# Antibody Fv design against a bacterial muconolactone isomerase domain

## Sequences and site

Target, a muconolactone isomerase domain-containing protein: MALFFVRATVTPPAGMPARTLYEIWDREAQAALKAMEAGVIKGLWKVAGQRVVIGILDLPDGDAIDQAIASLPIMQEMGPSVSWEVLPVRPYENFAADLRKAVSGS

Starting Fv: VH: EVQLEESGPELVKPGASVKISCKASGYDFTKYYINWLRQKPGQGLEWIGWVNTFLTRLNEKFKDKATLTADTSSSIVYMHLSSLTSDDNAVYFCTRVDLGEESDYWGEGTLLTVSS VL: DILMTQTPLSLPVSLGDQASISCRSSQSLLNLNGKNALEWYLQKPGQSPTLLIYKASNRLSGVPDRFSGSGSGTDFTLKISRVEAEDLGVYYCFQRFSSRQTFGAGTKLEVK

A model of the two together, with the target as the first chain:
């Protein structure tokens, strides 16, 4: 089990009607809510004022991350318009424990 | 109307394999995860795993026992169980939960009996 | 995997009594959006399980208000204010916080 920070940035193509974007993104939002119900998404936030979504995913590895992203409705319907940042992350408490051992151990 | 229709009872010999099916209807199959559970006689519920059209997850206990697949064109999920023993005697359920609609749907259960 | 511990495993009651069932998880079930990924199911004799409570405290539509769920993090409780005959069966807590989901062992609610 591993944690990943993700940021998806949606840049609709020029000329896409707002309603079309909303319909695609509604399908995407429903898929994201189901992934939360399945335990794949630990948290998900729409960045206010921007076409950006950030989240924390709990998946085994990068293969699973790529499979999850590829399965998203927004990627299937307007994939070239979505850019991703994906970062593996650790709980900060674990890092803090490592530091305590490093400074108190030999 | 959402329905999950499981395949009928199975009687198999030790060492054999079986494929249990769960046919989904009444909703967009591609939008949901289907869970598989089992319940041995007189015992509690045990989570086997879930599957959708792209992803699967299994209980580590079942990683060498079960394989979950989905056929989008027919809206059927399958659970393949291998190297069967009497320890696999159970009722196997498929289920789909939708917390947004505050609903749950269950198959009727598939009885698997492993005997010589 | 997240271990789910239910107590008691058997709960004999008289009809009309209040019943209380505990579920403890080995890890917090509180997601980063502030929701507990904890559910309660009832399996009546000879039937498939049915969902009663989701997100720790939300009753499913059609579930009587004598059922209430509470708790957060690792410690959760299902209460039945006045047990009726239709409430008898086995109650399971279930976590979907992890993508590897788990049930508690169950609590059998039965008449004394």

The site spans a helical stretch from Gln30 to Ala38, the Gly39–Val40 loop and the strand from Lys42 to Trp45. Met1, the strand residues Asp58 and Leu59, and a second helix carrying Ala64, Gln67, Ala68 and Ser71 complete it.

Binder residues are marked HC (heavy chain) or LC (light chain), and unmarked residues belong to the target. Numbering is sequential along each chain. Every structure and outcome here comes from computational prediction, with nothing measured. Each variant is built on and compared with the reference, the best design so far, which is initially the starting Fv.

## The helices and their neighboring loops

HC p.Tyr33Glu + HC p.Leu99Ser replaces a ring lying against Lys34, Ala35 and Ala38, and a leucine that rests on Glu37 and hydrogen-bonds to it through the backbone. The predicted effect is strongly negative. The model cannot place this variant reliably. Both substitutions trade nonpolar surface for polar groups, and a carboxylate probably suits the alanine patch poorly.

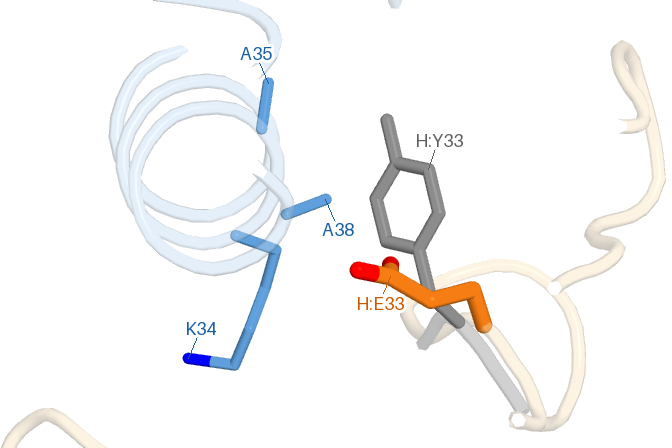
HC p.Tyr33Glu laid onto the reference pose beside Lys34, Ala35 and Ala38, with the old side chain gray, the new one orange and target residues blue. Each close-up shows one of several predicted models, with close polar atoms joined by dashes; the description keeps to bonds found in a majority of the models.

In HC p.Val97Thr + HC p.Asp98Ala, the original valine only grazes Glu37, while the aspartate forms a salt bridge with Lys34 despite lying near the like-charged Glu37. The pair is predicted to impair binding severely. No dependable complex emerges. Removing the charge partner of Lys34 is a plausible cause, though the threonine may contribute.

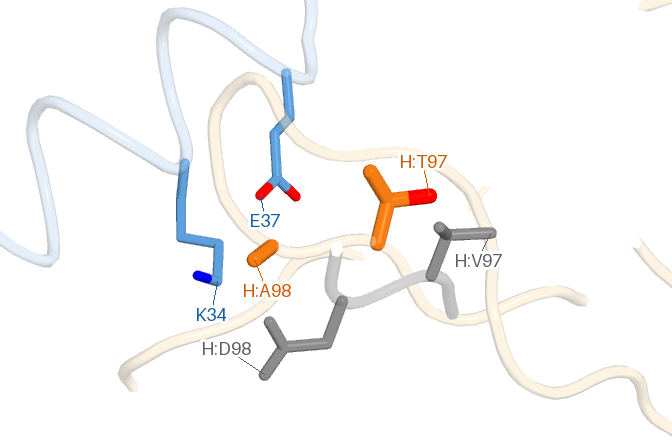
HC p.Val97Thr + HC p.Asp98Ala laid onto the reference pose, with Lys34 and Glu37.

HC p.Arg57Lys + LC p.Ser98Ala alters an arginine resting on Pro60 and a serine lightly touching Ala38, Gly39 and Lys42. The predicted effect is negative and large. The binding geometry becomes uncertain, and the modest original contacts do not explain why such conservative substitutions cost so much.

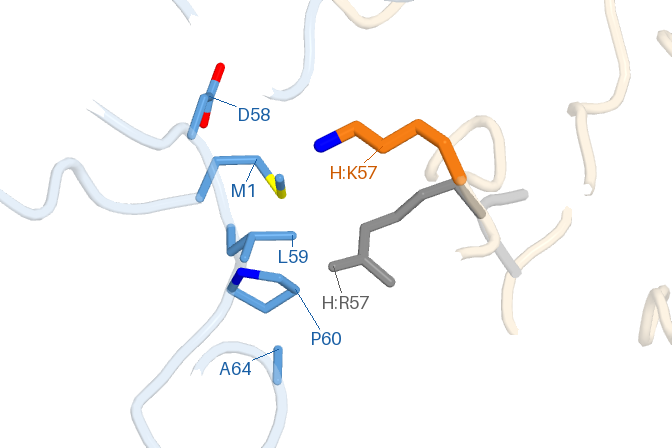
HC p.Arg57Lys with Met1, Asp58, Leu59, Pro60 and Ala64.

LC p.Arg96Glu + LC p.Ser98Asn changes the same serine, along with an arginine that lies against Glu37 and hydrogen-bonds to its backbone. Predicted binding falls sharply. There is no trustworthy pose to inspect, but glutamate cannot donate that hydrogen bond and would likely be repelled by Glu37.

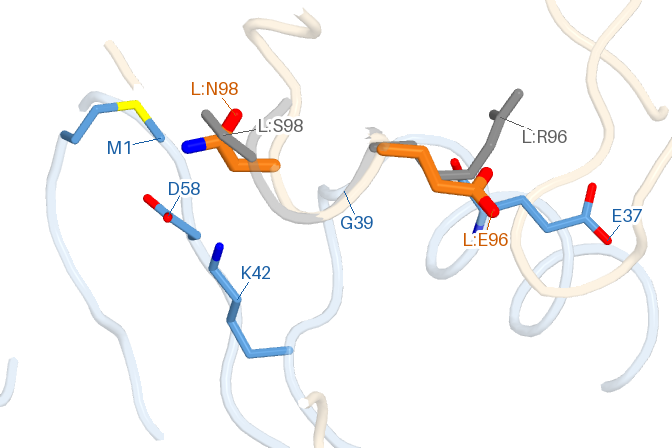
LC p.Arg96Glu + LC p.Ser98Asn laid onto the reference pose, with Met1, Glu37, Gly39, Lys42 and Asp58.

HC p.Leu55Lys + HC p.Val97Ile substitutes the leucine that meets Ala68 and the valine at the edge of Glu37. This variant is predicted to impair binding greatly. Its placement is again unresolved. Lysine may be ill-suited to a small nonpolar contact, or isoleucine may crowd the base of CDR-H3.

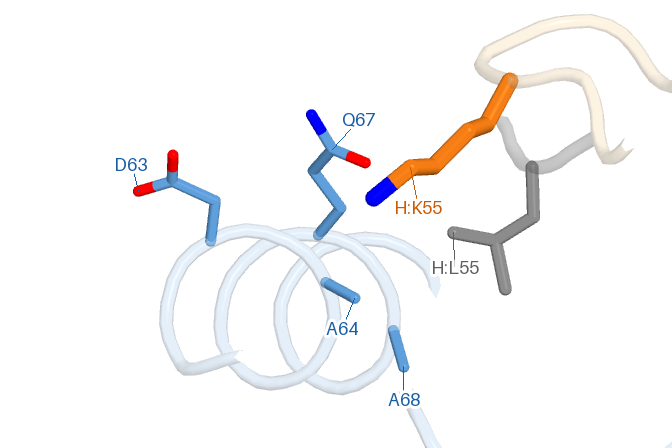
HC p.Leu55Lys laid onto the reference pose, with Asp63, Ala64, Gln67 and Ala68.

## Around Lys34, Lys42 and Ser71

HC p.Tyr32Ile + LC p.Asn31Thr replaces a tyrosine lying against Lys34 and an asparagine that brushes Met36 and Lys42. The predicted effect is negative. HC Ile32 makes no consistent target contact, and LC Thr31 only skims Lys42. HC Trp50 also loses its hydrogen bond to the Ala38 backbone, and the positive HC Arg96 ends up near Lys34. Poorer surroundings for that lysine may account for part of the decline.

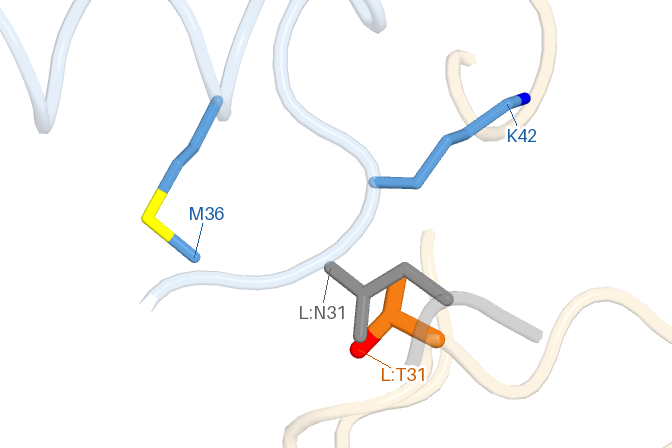
LC p.Asn31Thr with Met36 and Lys42.

LC p.Asn31His + LC p.Phe97Trp changes that asparagine and a phenylalanine that meets Lys42 through packing and a backbone hydrogen bond. Together they are predicted to impair binding. Yet LC His31 hydrogen-bonds to the Lys42 backbone, LC Trp97 keeps the old contacts and reaches Met1, and the LC Ser99 backbone bonds to Asp58. Meanwhile, HC Trp50 stops packing against Ala38, as does LC Asn33 against Trp45. The larger rings may gain local contacts by shifting the Fv off others.

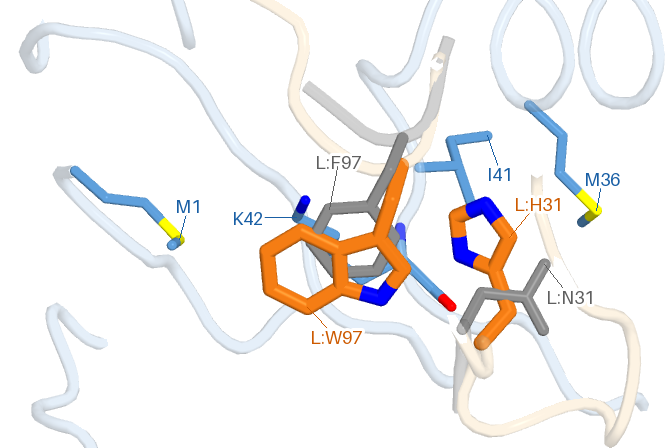
LC p.Asn31His + LC p.Phe97Trp with Met1, Met36, Ile41 and Lys42.

HC p.Phe54Ile + HC p.Leu99Ser removes the ring on Ser71 and the leucine on Glu37. The predicted effect is strongly negative. The model finds no convincing arrangement. Both variants containing HC Ser99 behave this way, which casts suspicion on the small polar residue without isolating it.

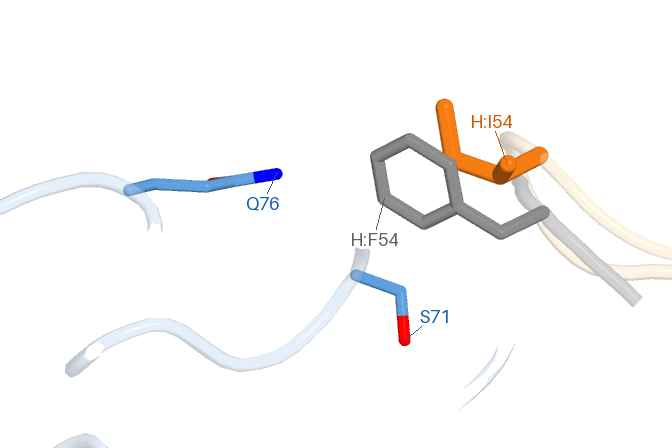
HC p.Phe54Ile laid onto the reference pose, with Ser71 and Gln76.

HC p.Lys31Asp + HC p.Gly100Leu changes two residues with only glancing contacts, the lysine to Lys34 and the glycine to Glu37. The pair is predicted to improve binding and becomes the reference. HC Leu100 settles against Leu33, while HC Asp31 stays peripheral, near Ala31, Lys34 and Pro73. HC Arg57 leaves Pro60. The new leucine-to-leucine contact is a likely benefit, since glycine has no side chain to cover that nonpolar surface.

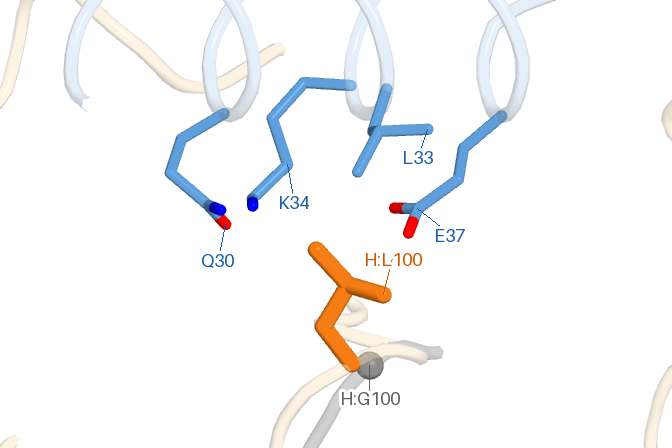
HC p.Gly100Leu with Gln30, Leu33, Lys34 and Glu37.

## The strand from Lys42 to Trp45

LC p.Ala37Leu + LC p.Ser98Asp replaces an alanine with no regular target contact and the serine bordering Ala38, Gly39 and Lys42. The predicted effect is positive, and both substitutions carry forward. LC Asp98 forms a salt bridge with Lys42, which plausibly outweighs its proximity to the negative Asp58. LC Leu37 just reaches Met36. Packing also shifts: HC Tyr33 gains Val40 and HC Phe54 gains Gln67 and Ala68, while HC Leu55 loses Ala68 and LC Phe97 loses Lys42.

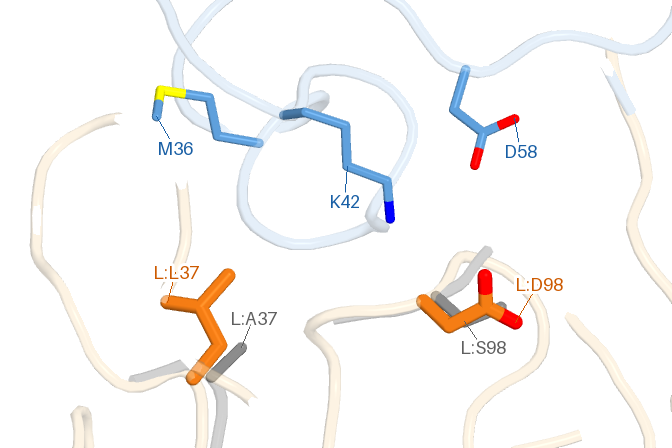
LC p.Ala37Leu + LC p.Ser98Asp with Met36, Lys42 and Asp58.

In LC p.Asn33His + LC p.Arg100Pro, the original asparagine rests on Gly43 and Trp45 and hydrogen-bonds to the Leu44 backbone, while the arginine has no steady contact. Predicted binding improves, making this the reference. LC His33 preserves those interactions and adds packing against Met36 and Leu44. HC Arg57 now bonds to the backbones of Gly39 and Asp58, and the HC Leu100 backbone bonds to Glu37, although the packing just gained by HC Tyr33 and HC Phe54 disappears. LC Pro100 stays off the target, so any contribution is presumably indirect, perhaps through the shape of CDR-L3.

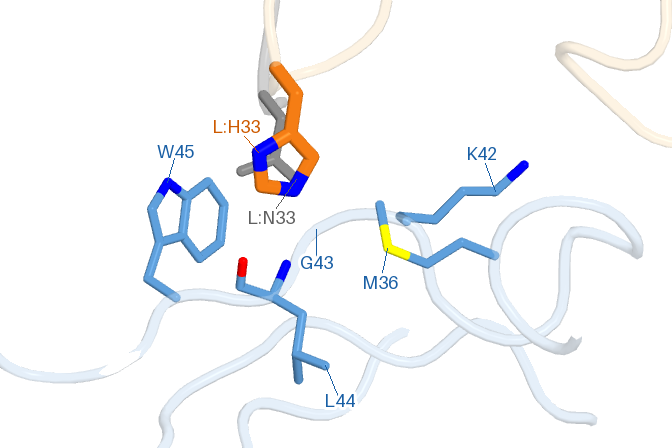
LC p.Asn33His with Met36, Lys42, Gly43, Leu44 and Trp45.

HC p.Phe54Leu + LC p.Leu32Met alters the ring on Ser71 and a leucine lying against Lys42 and Trp45. The predicted effect is negative. HC Leu54 still meets Ser71, and LC Met32 keeps both partners and adds Ile56, so the contacts do not explain the decline.

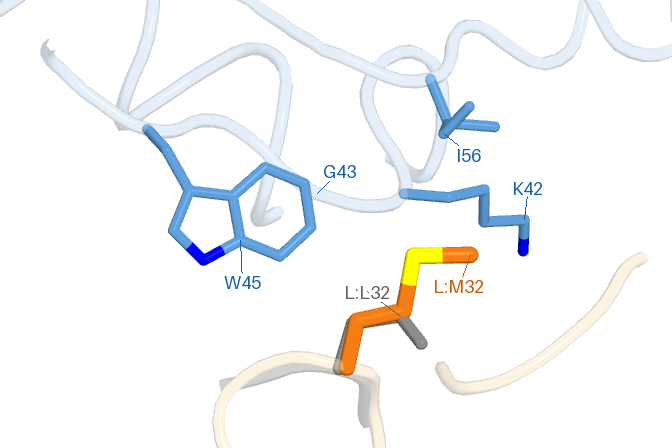
LC p.Leu32Met with Lys42, Gly43, Trp45 and Ile56.

## From Leu33 to the Gly39 loop and Asp58

HC p.Arg57His + HC p.Leu100Arg replaces the arginine bonded to the Gly39 and Asp58 backbones, and the leucine that covers Leu33 and Lys34 and bonds to Glu37 through its backbone. These substitutions are predicted to impair binding markedly. HC His57 touches Met1 and makes neither hydrogen bond, probably for lack of reach. HC Arg100 retains Leu33 and the Glu37 bond but no longer packs against Lys34, whose positive charge may disfavor it.

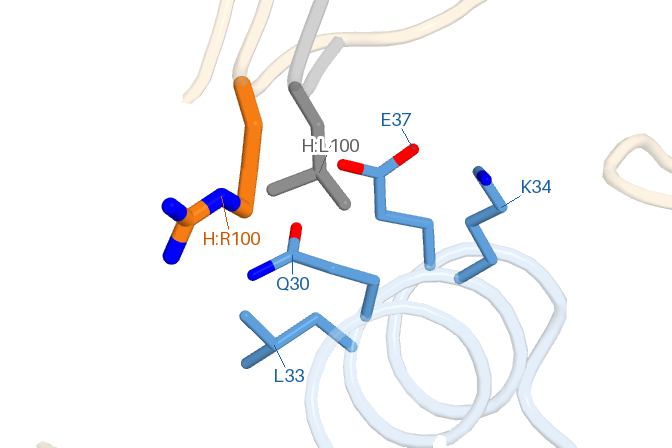
HC p.Leu100Arg with Gln30, Leu33, Lys34 and Glu37.

HC p.Trp50Met + LC p.Gln101Val changes a tryptophan that covers Ala38 and Val40 and hydrogen-bonds to the Ala38 backbone, plus a glutamine now only grazing Ala38. A large negative effect is predicted. The Fv has no well-defined placement. Methionine offers neither the broad ring nor its NH donor, making it the likelier cause.

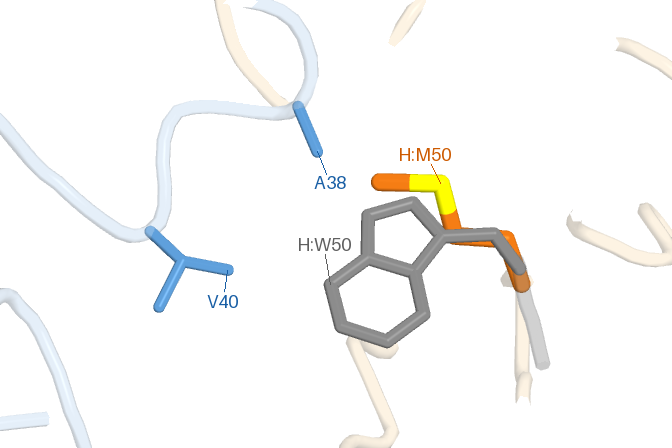
HC p.Trp50Met with Ala38 and Val40.

HC p.Arg57Leu + LC p.Asp98Gln removes the arginine bonded to Gly39 and Asp58 and the aspartate paired with Lys42. The variant is predicted to impair binding. HC Leu57 rests on Met1 without those hydrogen bonds, and LC Gln98 only skims Lys42. The lost polar interactions probably outweigh any relief of repulsion from Asp58.

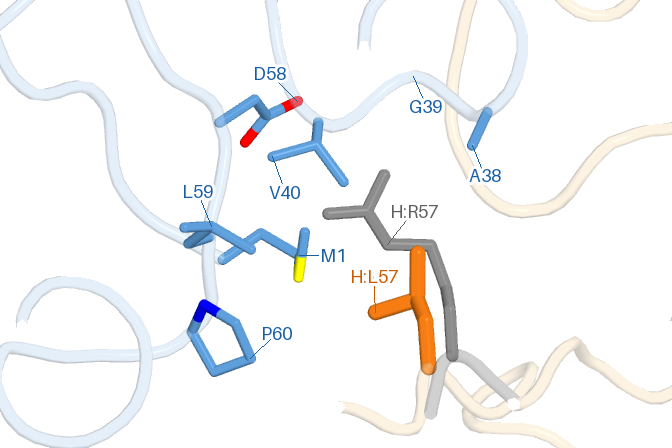
HC p.Arg57Leu with Met1, Ala38, Gly39, Val40, Asp58, Leu59 and Pro60.

HC p.Leu100Phe + LC p.Arg96Ser substitutes the leucine spanning Leu33, Lys34 and Glu37, and the arginine bonded to the Glu37 backbone. The predicted effect is heavily negative. HC Phe100 lies against Gln30 and Leu33, giving up Lys34 and the Glu37 bond, while LC Ser96 hardly reaches Glu37. Losing hydrogen bonds to Glu37 from both chains is a likely reason.

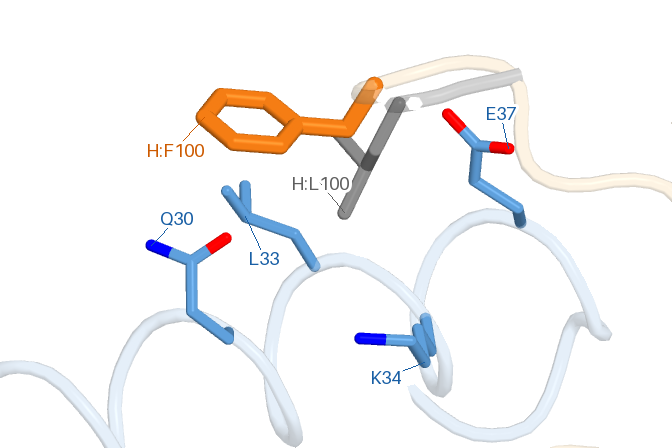
HC p.Leu100Phe with Gln30, Leu33, Lys34 and Glu37.

## Lys34, Glu37 and the strand edge

HC p.Asp31Lys + LC p.His33Asn restores two starting residues, replacing an aspartate at the fringe of Lys34 and the histidine that contacts Met36 and Gly43 through Trp45. The predicted effect is about neutral, and the reference stays. HC Lys31 remains peripheral. LC Asn33 keeps Met36, Trp45 and the Leu44 hydrogen bond, while LC Leu32 picks up Gly43 and Ile56 and HC Leu100 reaches Gln30. Unless the two reversions offset each other, the earlier gains may owe more to HC Leu100 and LC Pro100.

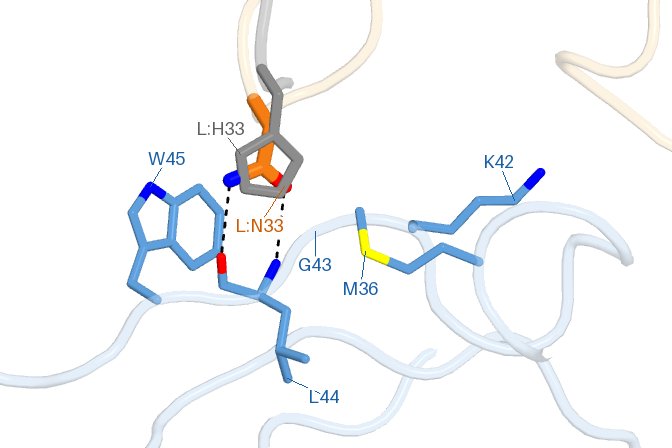
LC p.His33Asn with Met36, Lys42, Gly43, Leu44 and Trp45.

HC p.Tyr32Asn + HC p.Leu99Ile changes a tyrosine that now both packs against and hydrogen-bonds to Lys34, and the leucine on Glu37. Predicted binding is essentially unchanged, and neither substitution is carried forward. HC Asn32 keeps both interactions with Lys34, which the nonpolar isoleucine tried earlier could not supply. HC Ile99 still lies against Glu37, though the backbone bonds from HC positions 99 and 100 are lost. Retained nonpolar bulk may be why it is tolerated.

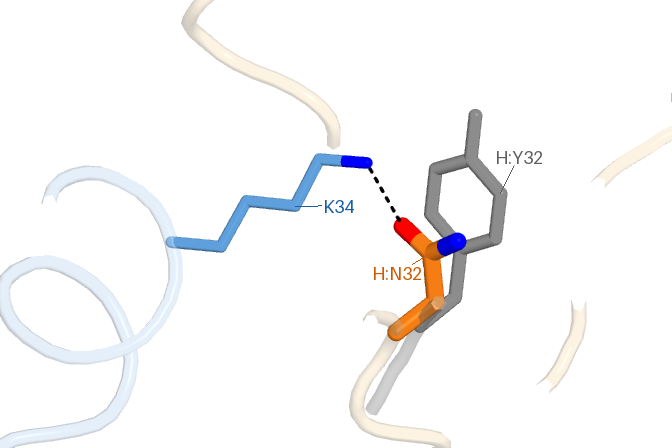
HC p.Tyr32Asn with Lys34.

## The resulting Fv

The best design overall carries HC p.Lys31Asp + HC p.Gly100Leu + LC p.Asn33His + LC p.Ala37Leu + LC p.Ser98Asp + LC p.Arg100Pro. Its interface is modelled with confidence, and it is predicted to bind far better than the starting Fv.

Final sequence: VH: EVQLEESGPELVKPGASVKISCKASGYDFTDYYINWLRQKPGQGLEWIGWVNTFLTRLNEKFKDKATLTADTSSSIVYMHLSSLTSDDNAVYFCTRVDLLEESDYWGEGTLLTVSS VL: DILMTQTPLSLPVSLGDQASISCRSSQSLLNLHGKNLLEWYLQKPGQSPTLLIYKASNRLSGVPDRFSGSGSGTDFTLKISRVEAEDLGVYYCFQRFDSPQTFGAGTKLEVK

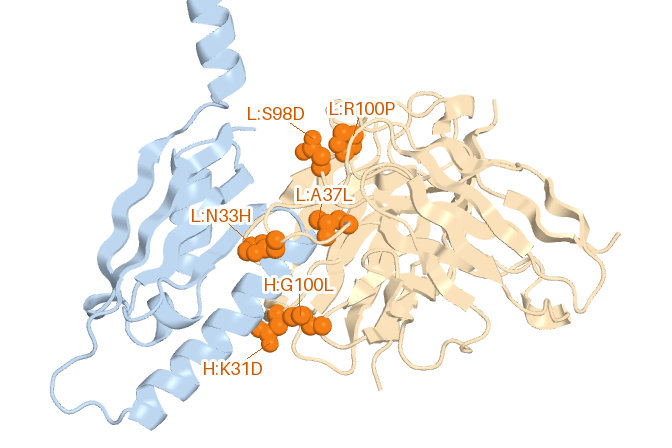
The whole final complex, with the target pale blue, the binder pale orange and side chains that differ from the start as orange spheres.

## What the target wants

Because the substitutions come in pairs, preferences at single positions are inferences. Along the first helix and its loop, the predictions favor aromatic cover from HC Tyr33 and HC Trp50 over Ala35, Ala38 and Val40, leucine at HC 100 against Leu33, and leucine or isoleucine at HC 99 against Glu37. On the second helix they favor keeping HC Phe54 and HC Leu55.

The target's lysines suit polar and acidic partners. Lys34 takes a hydrogen bond from tyrosine or asparagine at HC 32 and a salt bridge from CDR-H3, supplied by HC Asp98 at the start and HC Glu101 in the final model. Lys42 pairs with LC Asp98. Exposed backbone is best served by hydrogen-bonding side chains: LC Arg96 at Glu37, HC Trp50 at Ala38, HC Arg57 at Gly39 and Asp58, and histidine or asparagine at LC 33 for Leu44.

The predictions argue against shortening those arginines, placing an acid at LC 96, putting charged or small polar groups on the nonpolar patches, and enlarging HC Leu100 or the light-chain residues around Lys42 simply to add contacts.